# Substitutions in a nanobody designed against the copper chaperone PCu(A)C

The target was the copper chaperone PCu(A)C from unclassified Candidatus Rokubacteria, possibly a single domain of the protein.

Target sequence: MTSAILRHKWMLVALAVFAAGSLPWPQLAWAPTAVEYIFDPVGLATGQTARVAVHNSTGEDALVVIAIKDAITGAILLKTEATIVGPGKGTTVDLPAVQLPAVQLPAVQRTEIIAILNVSSFSGAAINFRKLPFAISLQVVDDETGKTTAVGHCCGASIEPGPH

Starting nanobody, numbered sequentially along the chain: QVQLVESGGGLVQAGGTLKLSCAASGSTFDIVLMAWYRQAPGKQRELVASIFGNGTTYYADSVKGRFTISKDNAENTLYLRMNSLKPEDTAVYYCKAYKLRGVWFYEYWGQGTQVTVSS

Co-folded model of the target and the binder:
Amino acid sequence: MTSAILRHKWMLVALAVFAAGSLPWPQLAWAPTAVEYIFDPVGLATGQTARVAVHNSTGEDALVVIAIKDAITGAILLKTEATIVGPGKGTTVDLPAVQLPAVQLPAVQRTEIIAILNVSSFSGAAINFRKLPFAISLQVVDDETGKTTAVGHCCGASIEPGPH
Amino acid sequence: QVQLVESGGGLVQAGGTLKLSCAASGSTFDIVLMAWYRQAPGKQRELVASIFGNGTTYYADSVKGRFTISKDNAENTLYLRMNSLKPEDTAVYYCKAYKLRGVWFYEYWGQGTQVTVSS
Repeated sequence: MTSAILRHKWMLVALAVFAAGSLPWPQLAWAPTAVEYIFDPVGLATGQTARVAVHNSTGEDALVVIAIKDAITGAILLKTEATIVGPGKGTTVDLPAVQLPAVQLPAVQRTEIIAILNVSSFSGAAINFRKLPFAISLQVVDDETGKTTAVGHCCGASIEPGPH
Repeated sequence: QVQLVESGGGLVQAGGTLKLSCAASGSTFDIVLMAWYRQAPGKQRELVASIFGNGTTYYADSVKGRFTISKDNAENTLYLRMNSLKPEDTAVYYCKAYKLRGVWFYEYWGQGTQVTVSS
């Protein structure tokens, strides 16, 4: 906590907030470090593809990483590079089941997907995560027909409080 | 952890040139992008320029063609060369690094360096 205050000179009263009275900082003094969206698990089987879709409903560019994890083992099955998603824009990420060594079983294999969005505001403007500025979905798509066969709904978001 | 130290700010006349530096130290191996931000008195902090690990760059419209971001990977030093400076460029300039640990973004900021452009 103390070192974070020293690194933010624009938080000019962060040093003196307790001494100088009011917080002169914009909402950024309370800015989230990251937001994690967690989807309901869905089964991914042979002949299917998991698709994550993200839509940025903020007025600002956002820095995004998308990951798909195995819900049973916790292993990361796919992780994107950090990328910019512009305002009003979106992106999709596909994970075909054929690329997974463990998906050769006929049983429904759950896939837990975590989308992590660290938005301290890439443009410099604060983003209010309490207004749910992103729409995201997880779909299971049949490779043969192209039809969506299942949808995993987003169930929760968490804010990491500024790691070291 | 990452420590960022900016240097190269100062007073310069309009039309002049400055080169800002940001030396990064500590655990720098997982930095995925670095950027320059600035904050003028009474204004919100704004992105000036950024550079990703793959060399891709981004510039705010207000500085395109005048500013150049670059990085020396051997020295872990980020640069901002500022040409054709205007009084509107007067601000505290901050260096920022983003680390990616697993799926989580982590931000590190320098303490800033003042740039003052006189008319």

All structures and binding outcomes below are computed predictions, not experimental measurements.

## 1. K96A

Introducing K96A was predicted to lower binding sharply. The binder's Lys96, at the base of CDR3, had only grazed the target's Ser121, yet the alanine variant could not be placed reliably on the target. So faint a contact did not explain the loss, and the starting design was kept.

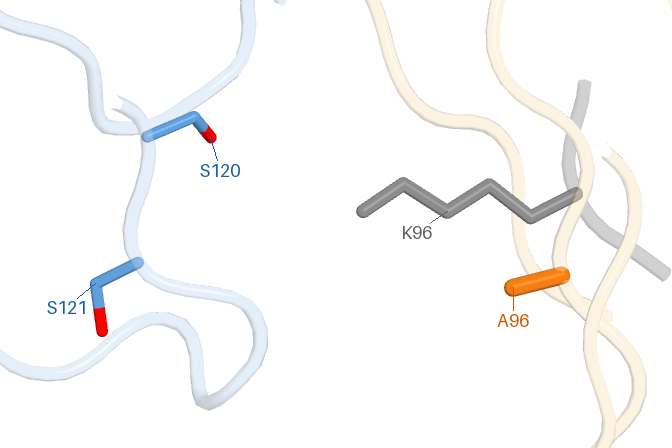
K96A near the target's Ser120 and Ser121, with the old side chain in gray, the new one in orange and target residues in blue. These views use one predicted model apiece and draw its polar contacts as dashes; the discussion ignores those that don't recur across predictions.

## 2. V103P

Our calculations indicated that V103P strongly disfavored complex formation. Val103 in CDR3 had rested against the target's Lys79, and with proline no dependable binding geometry emerged. Proline restricts the backbone and may not have suited the way this version of the loop met the target. Valine was retained.

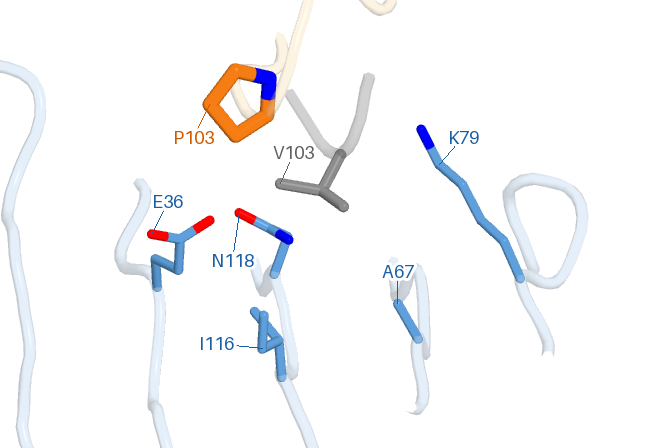
V103P with the target's Ala67, Lys79, Ile116 and Asn118.

## 3. F52L

With F52L present, the binder's hold on the target was expected to loosen greatly. Phe52 in CDR2 had lain against Leu63 and Ile84, hydrophobic strand residues of the target, whereas the leucine variant had no well-defined bound position. Because leucine is also hydrophobic, the result suggested a need for the breadth or flatness of the ring. The substitution was dropped.

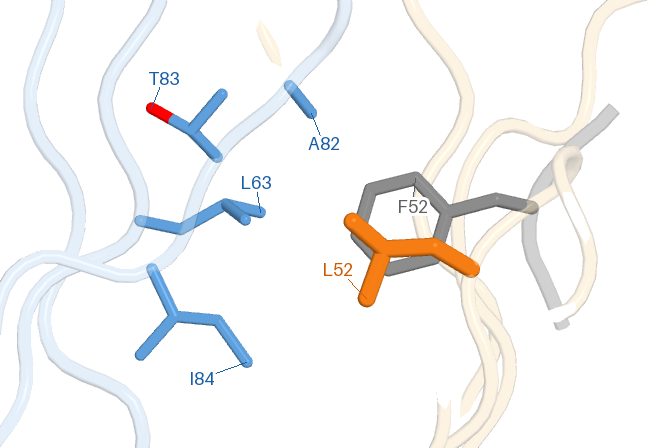
F52L with the target's Leu63, Ala82 and Ile84.

## 4. F105Y

Introducing F105Y was predicted to weaken binding severely. Phe105 in CDR3 had sat among the target's Leu63, Val64, Val65, Ala82 and Asn118, a largely nonpolar patch, and the tyrosine complex could not be modelled with confidence. The added hydroxyl may have lacked either room or a hydrogen-bond partner there. Phenylalanine was kept.

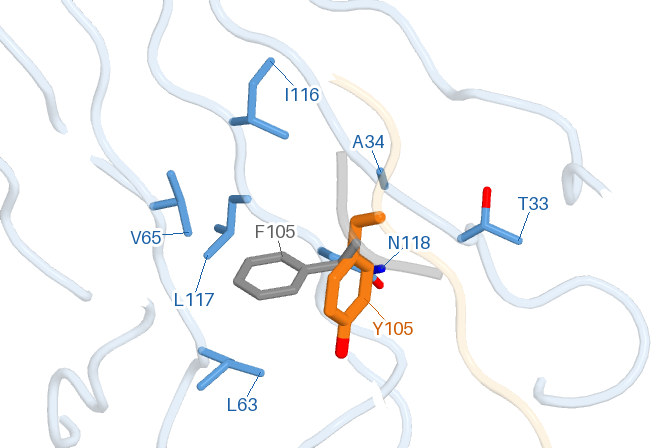
F105Y, with the variant laid onto the earlier design's pose, near the target's Leu63, Val65 and Asn118.

## 5. L100V

Our calculations indicated that L100V weighed heavily against complex formation. Leu100 in CDR3 had made a hydrophobic contact with the target's Val65, and the placement of the valine variant was uncertain. Valine is shorter and branches next to the backbone, so it may have fallen short of that strand or altered the loop. It was not adopted.

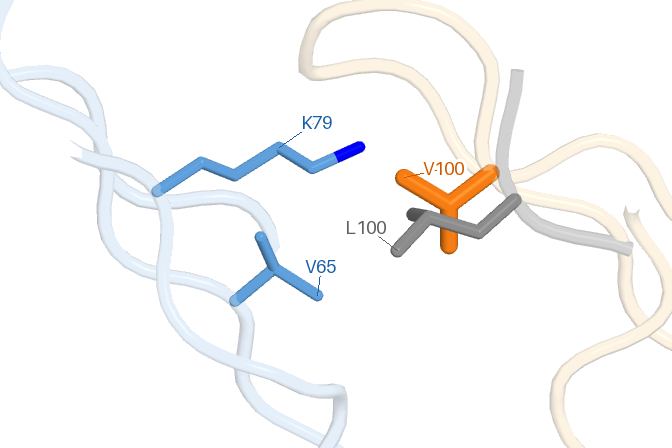
L100V with the target's Val65 and Lys79.

## 6. G102Q

With G102Q in place, the binder's hold was expected to loosen, though less than in the preceding designs. The backbone of Gly102 in CDR3 had formed a hydrogen bond with the target's Lys79, and no reliable complex was obtained with glutamine. Glycine can adopt backbone angles that other residues resist, which this part of the loop may have required. Glycine stayed.

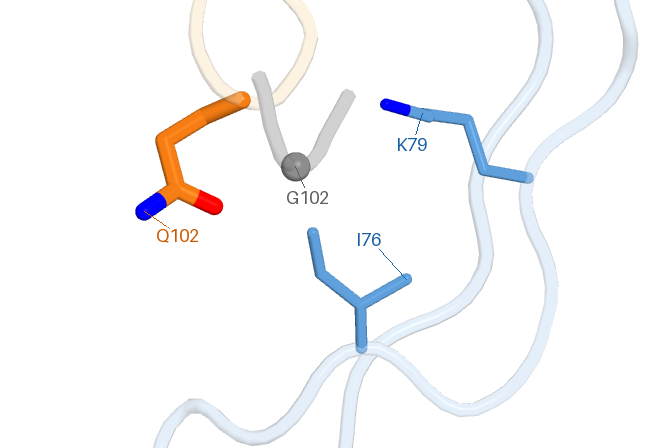
G102Q with the target's Ile76 and Lys79.

## 7. K96L

Introducing K96L was predicted to reduce binding markedly. The light touch of the binder's Lys96 on the target's Ser121 gave way to a complex with no trustworthy geometry. Leucine supplied more nonpolar bulk than alanine without rescuing the design, so bulk alone was probably not what lysine contributed. Lysine was retained.

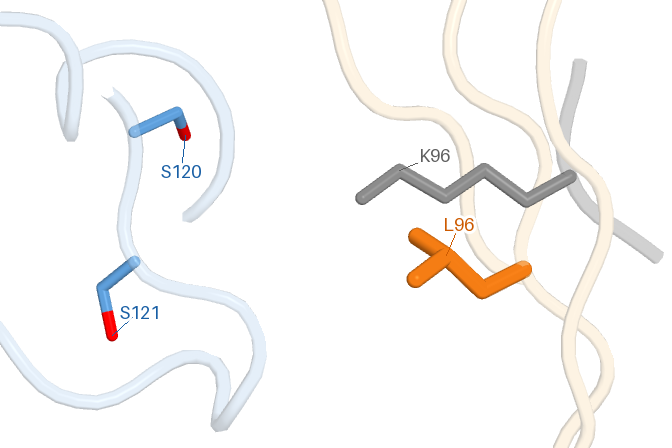
K96L with the target's Ser120 and Ser121.

## 8. K96S

Our calculations indicated that K96S also strongly disfavored the complex. A small polar residue left the binding mode unresolved, just as the nonpolar replacements had. Lysine's length or charge may have supported the conformation of CDR3, but its marginal contact with the target's Ser121 could not establish this. The starting design remained the best design so far.

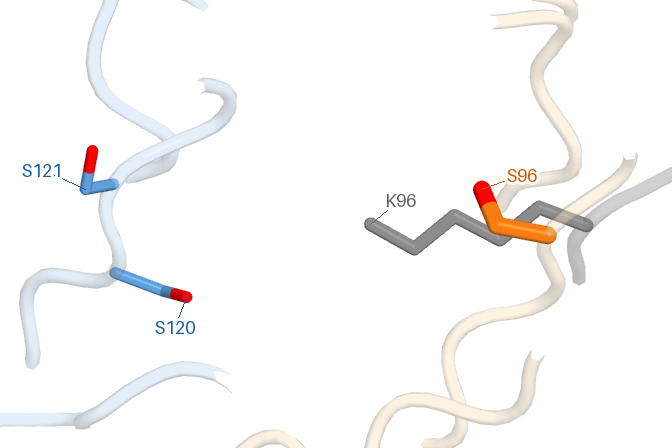
K96S with the target's Ser120 and Ser121.

## 9. W104N

With W104N, the binder's hold was expected to slacken substantially. Trp104 in CDR3 had covered the target's Ala34, Glu36 and Glu160, and the asparagine variant found no convincing position. A short, neutral side chain could probably neither cover this surface nor offer the glutamates an opposite charge. The substitution was discarded.

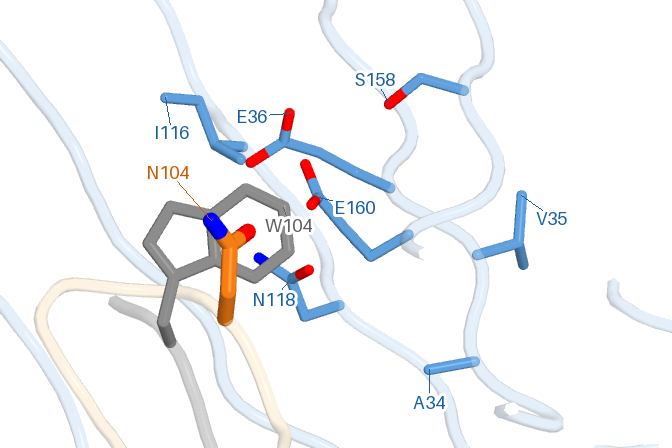
W104N with the target's Ala34, Glu36, Asn118 and Glu160.

## 10. L33W

Introducing L33W was predicted to lower binding steeply. Leu33 in CDR1 had fitted against the target's Leu63 and Phe122, while the tryptophan variant could not be positioned with any certainty. The much larger indole may have crowded a site that leucine already filled. Leucine was kept.

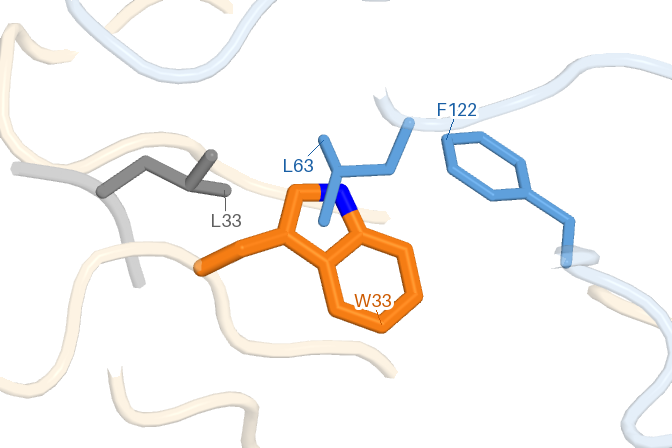
L33W with the target's Leu63 and Phe122.

## 11. Y58R and W104R

Our calculations indicated that Y58R and W104R together favored complex formation. In CDR2, Tyr58 had only brushed the target's Asp61, whereas Arg58 formed a salt bridge with it and lay against Ile84. In CDR3, Arg104 exchanged tryptophan's packing on the target's Ala34 and Glu36 for salt bridges with Glu36 and Glu160, while still resting on Glu160.

Each arginine thus brought a positive charge to an acidic site, a plausible source of the gain. The binder also shifted on the target, and neither substitution was tested alone, so the credit could not be divided. This became the best design so far.

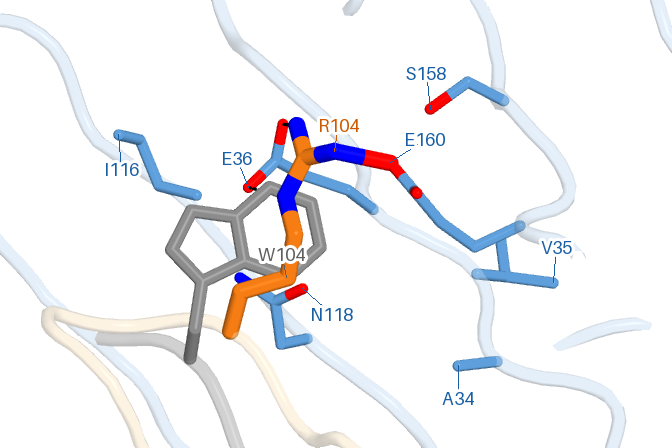
W104R with the target's Ala34, Glu36, Asn118 and Glu160.

## 12. R58K

With R58K in this new background, the binder's hold was expected to loosen considerably. Lys58 preserved the salt bridge with the target's Asp61 but lost the contact with Ile84. Added packing elsewhere, of the binder's Arg104 on the target's Glu36 and Asn118 and of its Glu107 on Thr33, did not compensate. Charge alone appeared insufficient, and arginine's flat guanidinium group may have covered Ile84 better. Arg58 was retained.

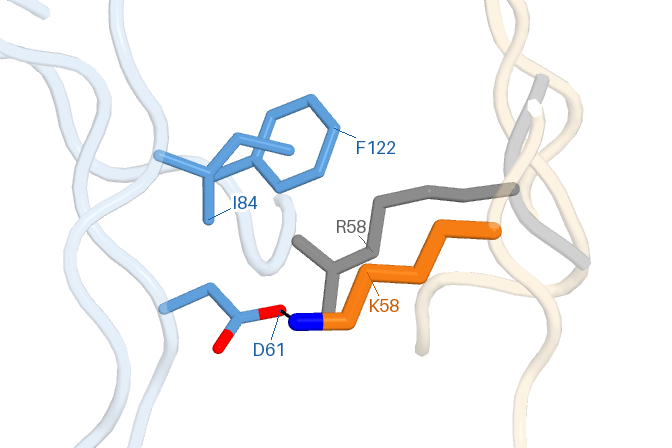
R58K with the target's Asp61, Ile84 and Phe122.

## 13. F52R

Introducing F52R was predicted to cause a large fall in binding. The contacts of the binder's Phe52 with the target's Leu63 and Ile84 were replaced by an ill-defined binding mode. A flexible, charged side chain was probably a poor match for this nonpolar surface, and together with F52L the result pointed to a preference for an aromatic ring. Phe52 stayed.

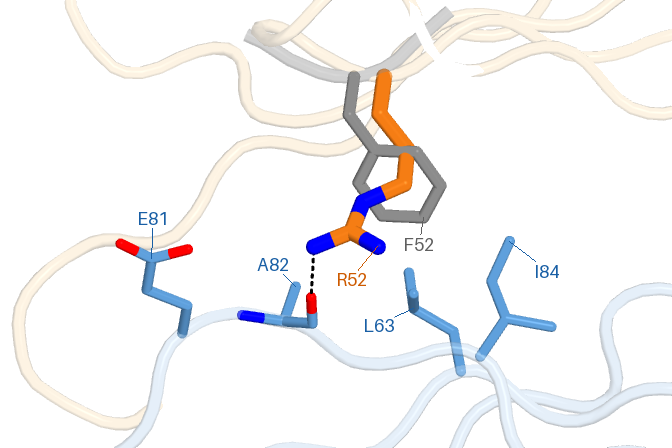
F52R with the target's Leu63, Glu81, Ala82 and Ile84.

## 14. F105I

Our calculations indicated that F105I favored complex formation. In the best design so far, the binder's Phe105 had contacted the target's Leu63, Val64, Val65, Ala82, Asn118 and Ser120. Ile105 gave up Leu63, Val64 and Ala82, kept the others and added Val119. Nearby, the binder's Val103 gained packing against the target's Lys69 and Ile76, although Arg104 lost its salt bridge with Glu36.

A compact hydrophobic side chain may have let CDR3 settle more closely along the strand carrying Asn118 to Ser120. That reading also fitted the earlier result with the larger, more polar tyrosine. F105I was carried forward.

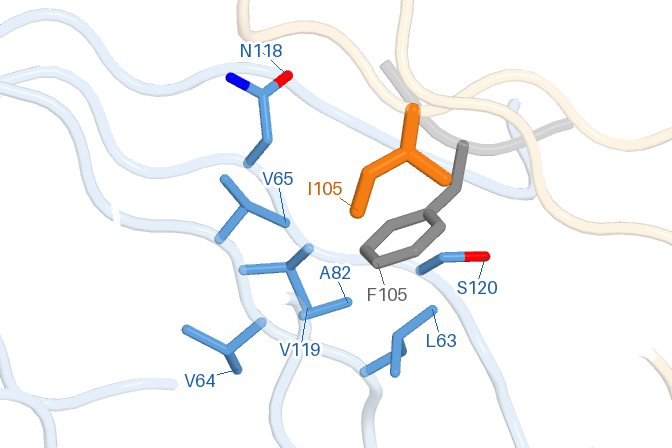
F105I with the target's Leu63, Val65, Asn118, Val119 and Ser120.

## 15. V103P

With V103P added to the design carrying Arg58, Arg104 and Ile105, the binder's hold was expected to tighten. Val103 had touched the target's Ala67, Lys69, Ile76, Lys79 and Ile116, and Pro103 kept only Ala67 from that set, along with the backbone hydrogen bond to Asn118. The binder's Arg104 regained its salt bridge with Glu36, while Gly102 lost its hydrogen bond to Lys79.

The same substitution had been strongly unfavorable in the starting design. Its effect therefore depended on context: with new neighbors and a shifted binder, proline may have stabilized a loop shape that directed Arg104 toward the glutamates. This became the best design so far.

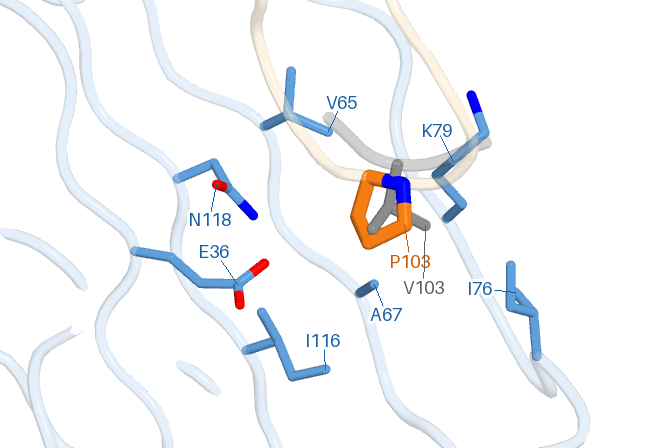
V103P with the target's Glu36, Ala67, Ile76, Lys79 and Asn118.

## 16. R58H

Introducing R58H was predicted to leave binding essentially intact. By this stage the binder's Arg58 lay against the target's Ile84 without bridging to Asp61, and histidine preserved that packing. Since lysine had kept the charge but lost Ile84, a flat group against this residue seemed to matter more than the salt bridge. Histidine offered no clear gain, so Arg58 was kept.

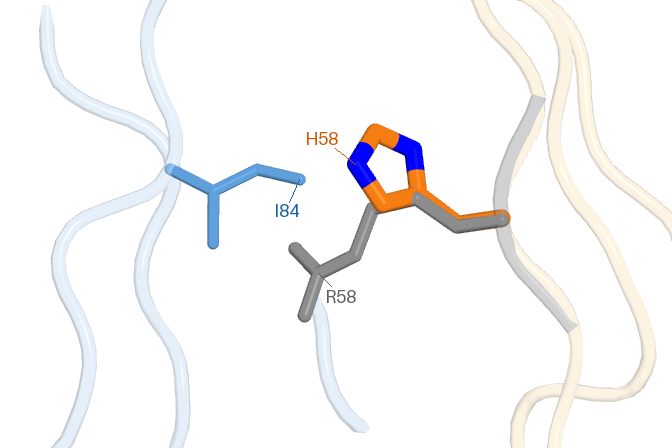
R58H, with the old binder laid onto the new pose, beside the target's Ile84.

## 17. R104H

Our calculations indicated that R104H disfavored complex formation. The binder's Arg104 had formed salt bridges with the target's Glu36 and Glu160, whereas His104 made only a hydrogen bond to Glu36 and no longer lay against Glu160. The binder's Tyr37 also lost its packing on the target's Phe122. Shorter and mostly uncharged, histidine was probably unable to span the acidic pair. Arg104 was retained.

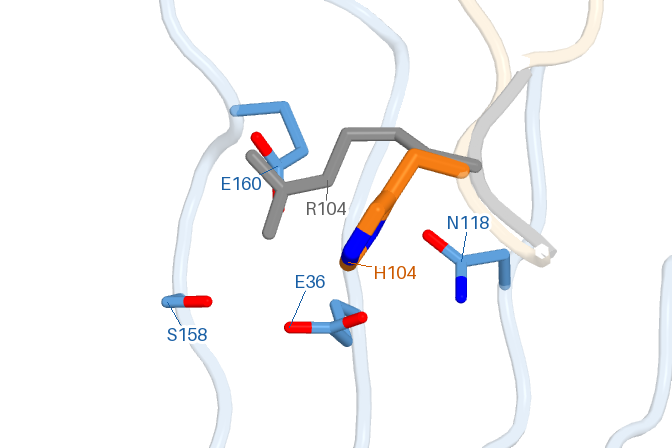
R104H with the target's Glu36, Asn118, Ser158 and Glu160.

## The final design and what the target favors

Design 15 was the best overall, combining Y58R, V103P, W104R and F105I. It was predicted to bind far better than the starting design, and its interface was modelled with confidence.

Final sequence: QVQLVESGGGLVQAGGTLKLSCAASGSTFDIVLMAWYRQAPGKQRELVASIFGNGTTRYADSVKGRFTISKDNAENTLYLRMNSLKPEDTAVYYCKAYKLRGPRIYEYWGQGTQVTVSS

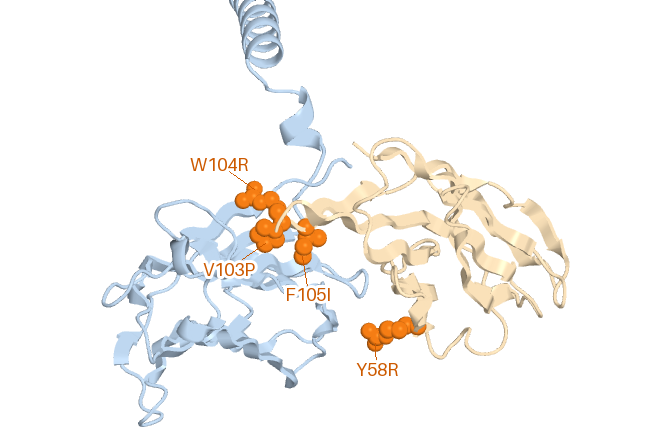
The whole final complex, with the target in pale blue, the binder in pale orange and side chains that differ from the start as orange spheres.

In the final model, the target's Phe122 was surrounded by the binder's Leu33, Tyr37, Leu47, Ser50 and Tyr98. Tyr37, Leu47 and Tyr98 also hydrogen-bonded to the target backbone from Ser121 to Ser123, and the binder's Glu107 to the target's Thr33 and Ser120. Of these binder positions only Leu33 was varied, so the roles of the others rested on the model alone.

The predictions favored closely fitted side chains over the target's hydrophobic strands: leucine at binder position 33 against Leu63, phenylalanine at 52 against Ile84, leucine at 100 against Val65, and isoleucine at 105 between Val65 and the Asn118 strand. They favored a flat group, arginine or histidine, at 58 against Ile84, and a long, positively charged arginine at 104 for Glu36 and Glu160. Lys96 and Gly102 were best left in place, and proline at 103 helped only after the surrounding interface had changed.

The predictions argued against added bulk at binder position 33, tyrosine at 105, valine at 100, leucine or arginine at 52, lysine at 58, and shorter, largely neutral residues at 104.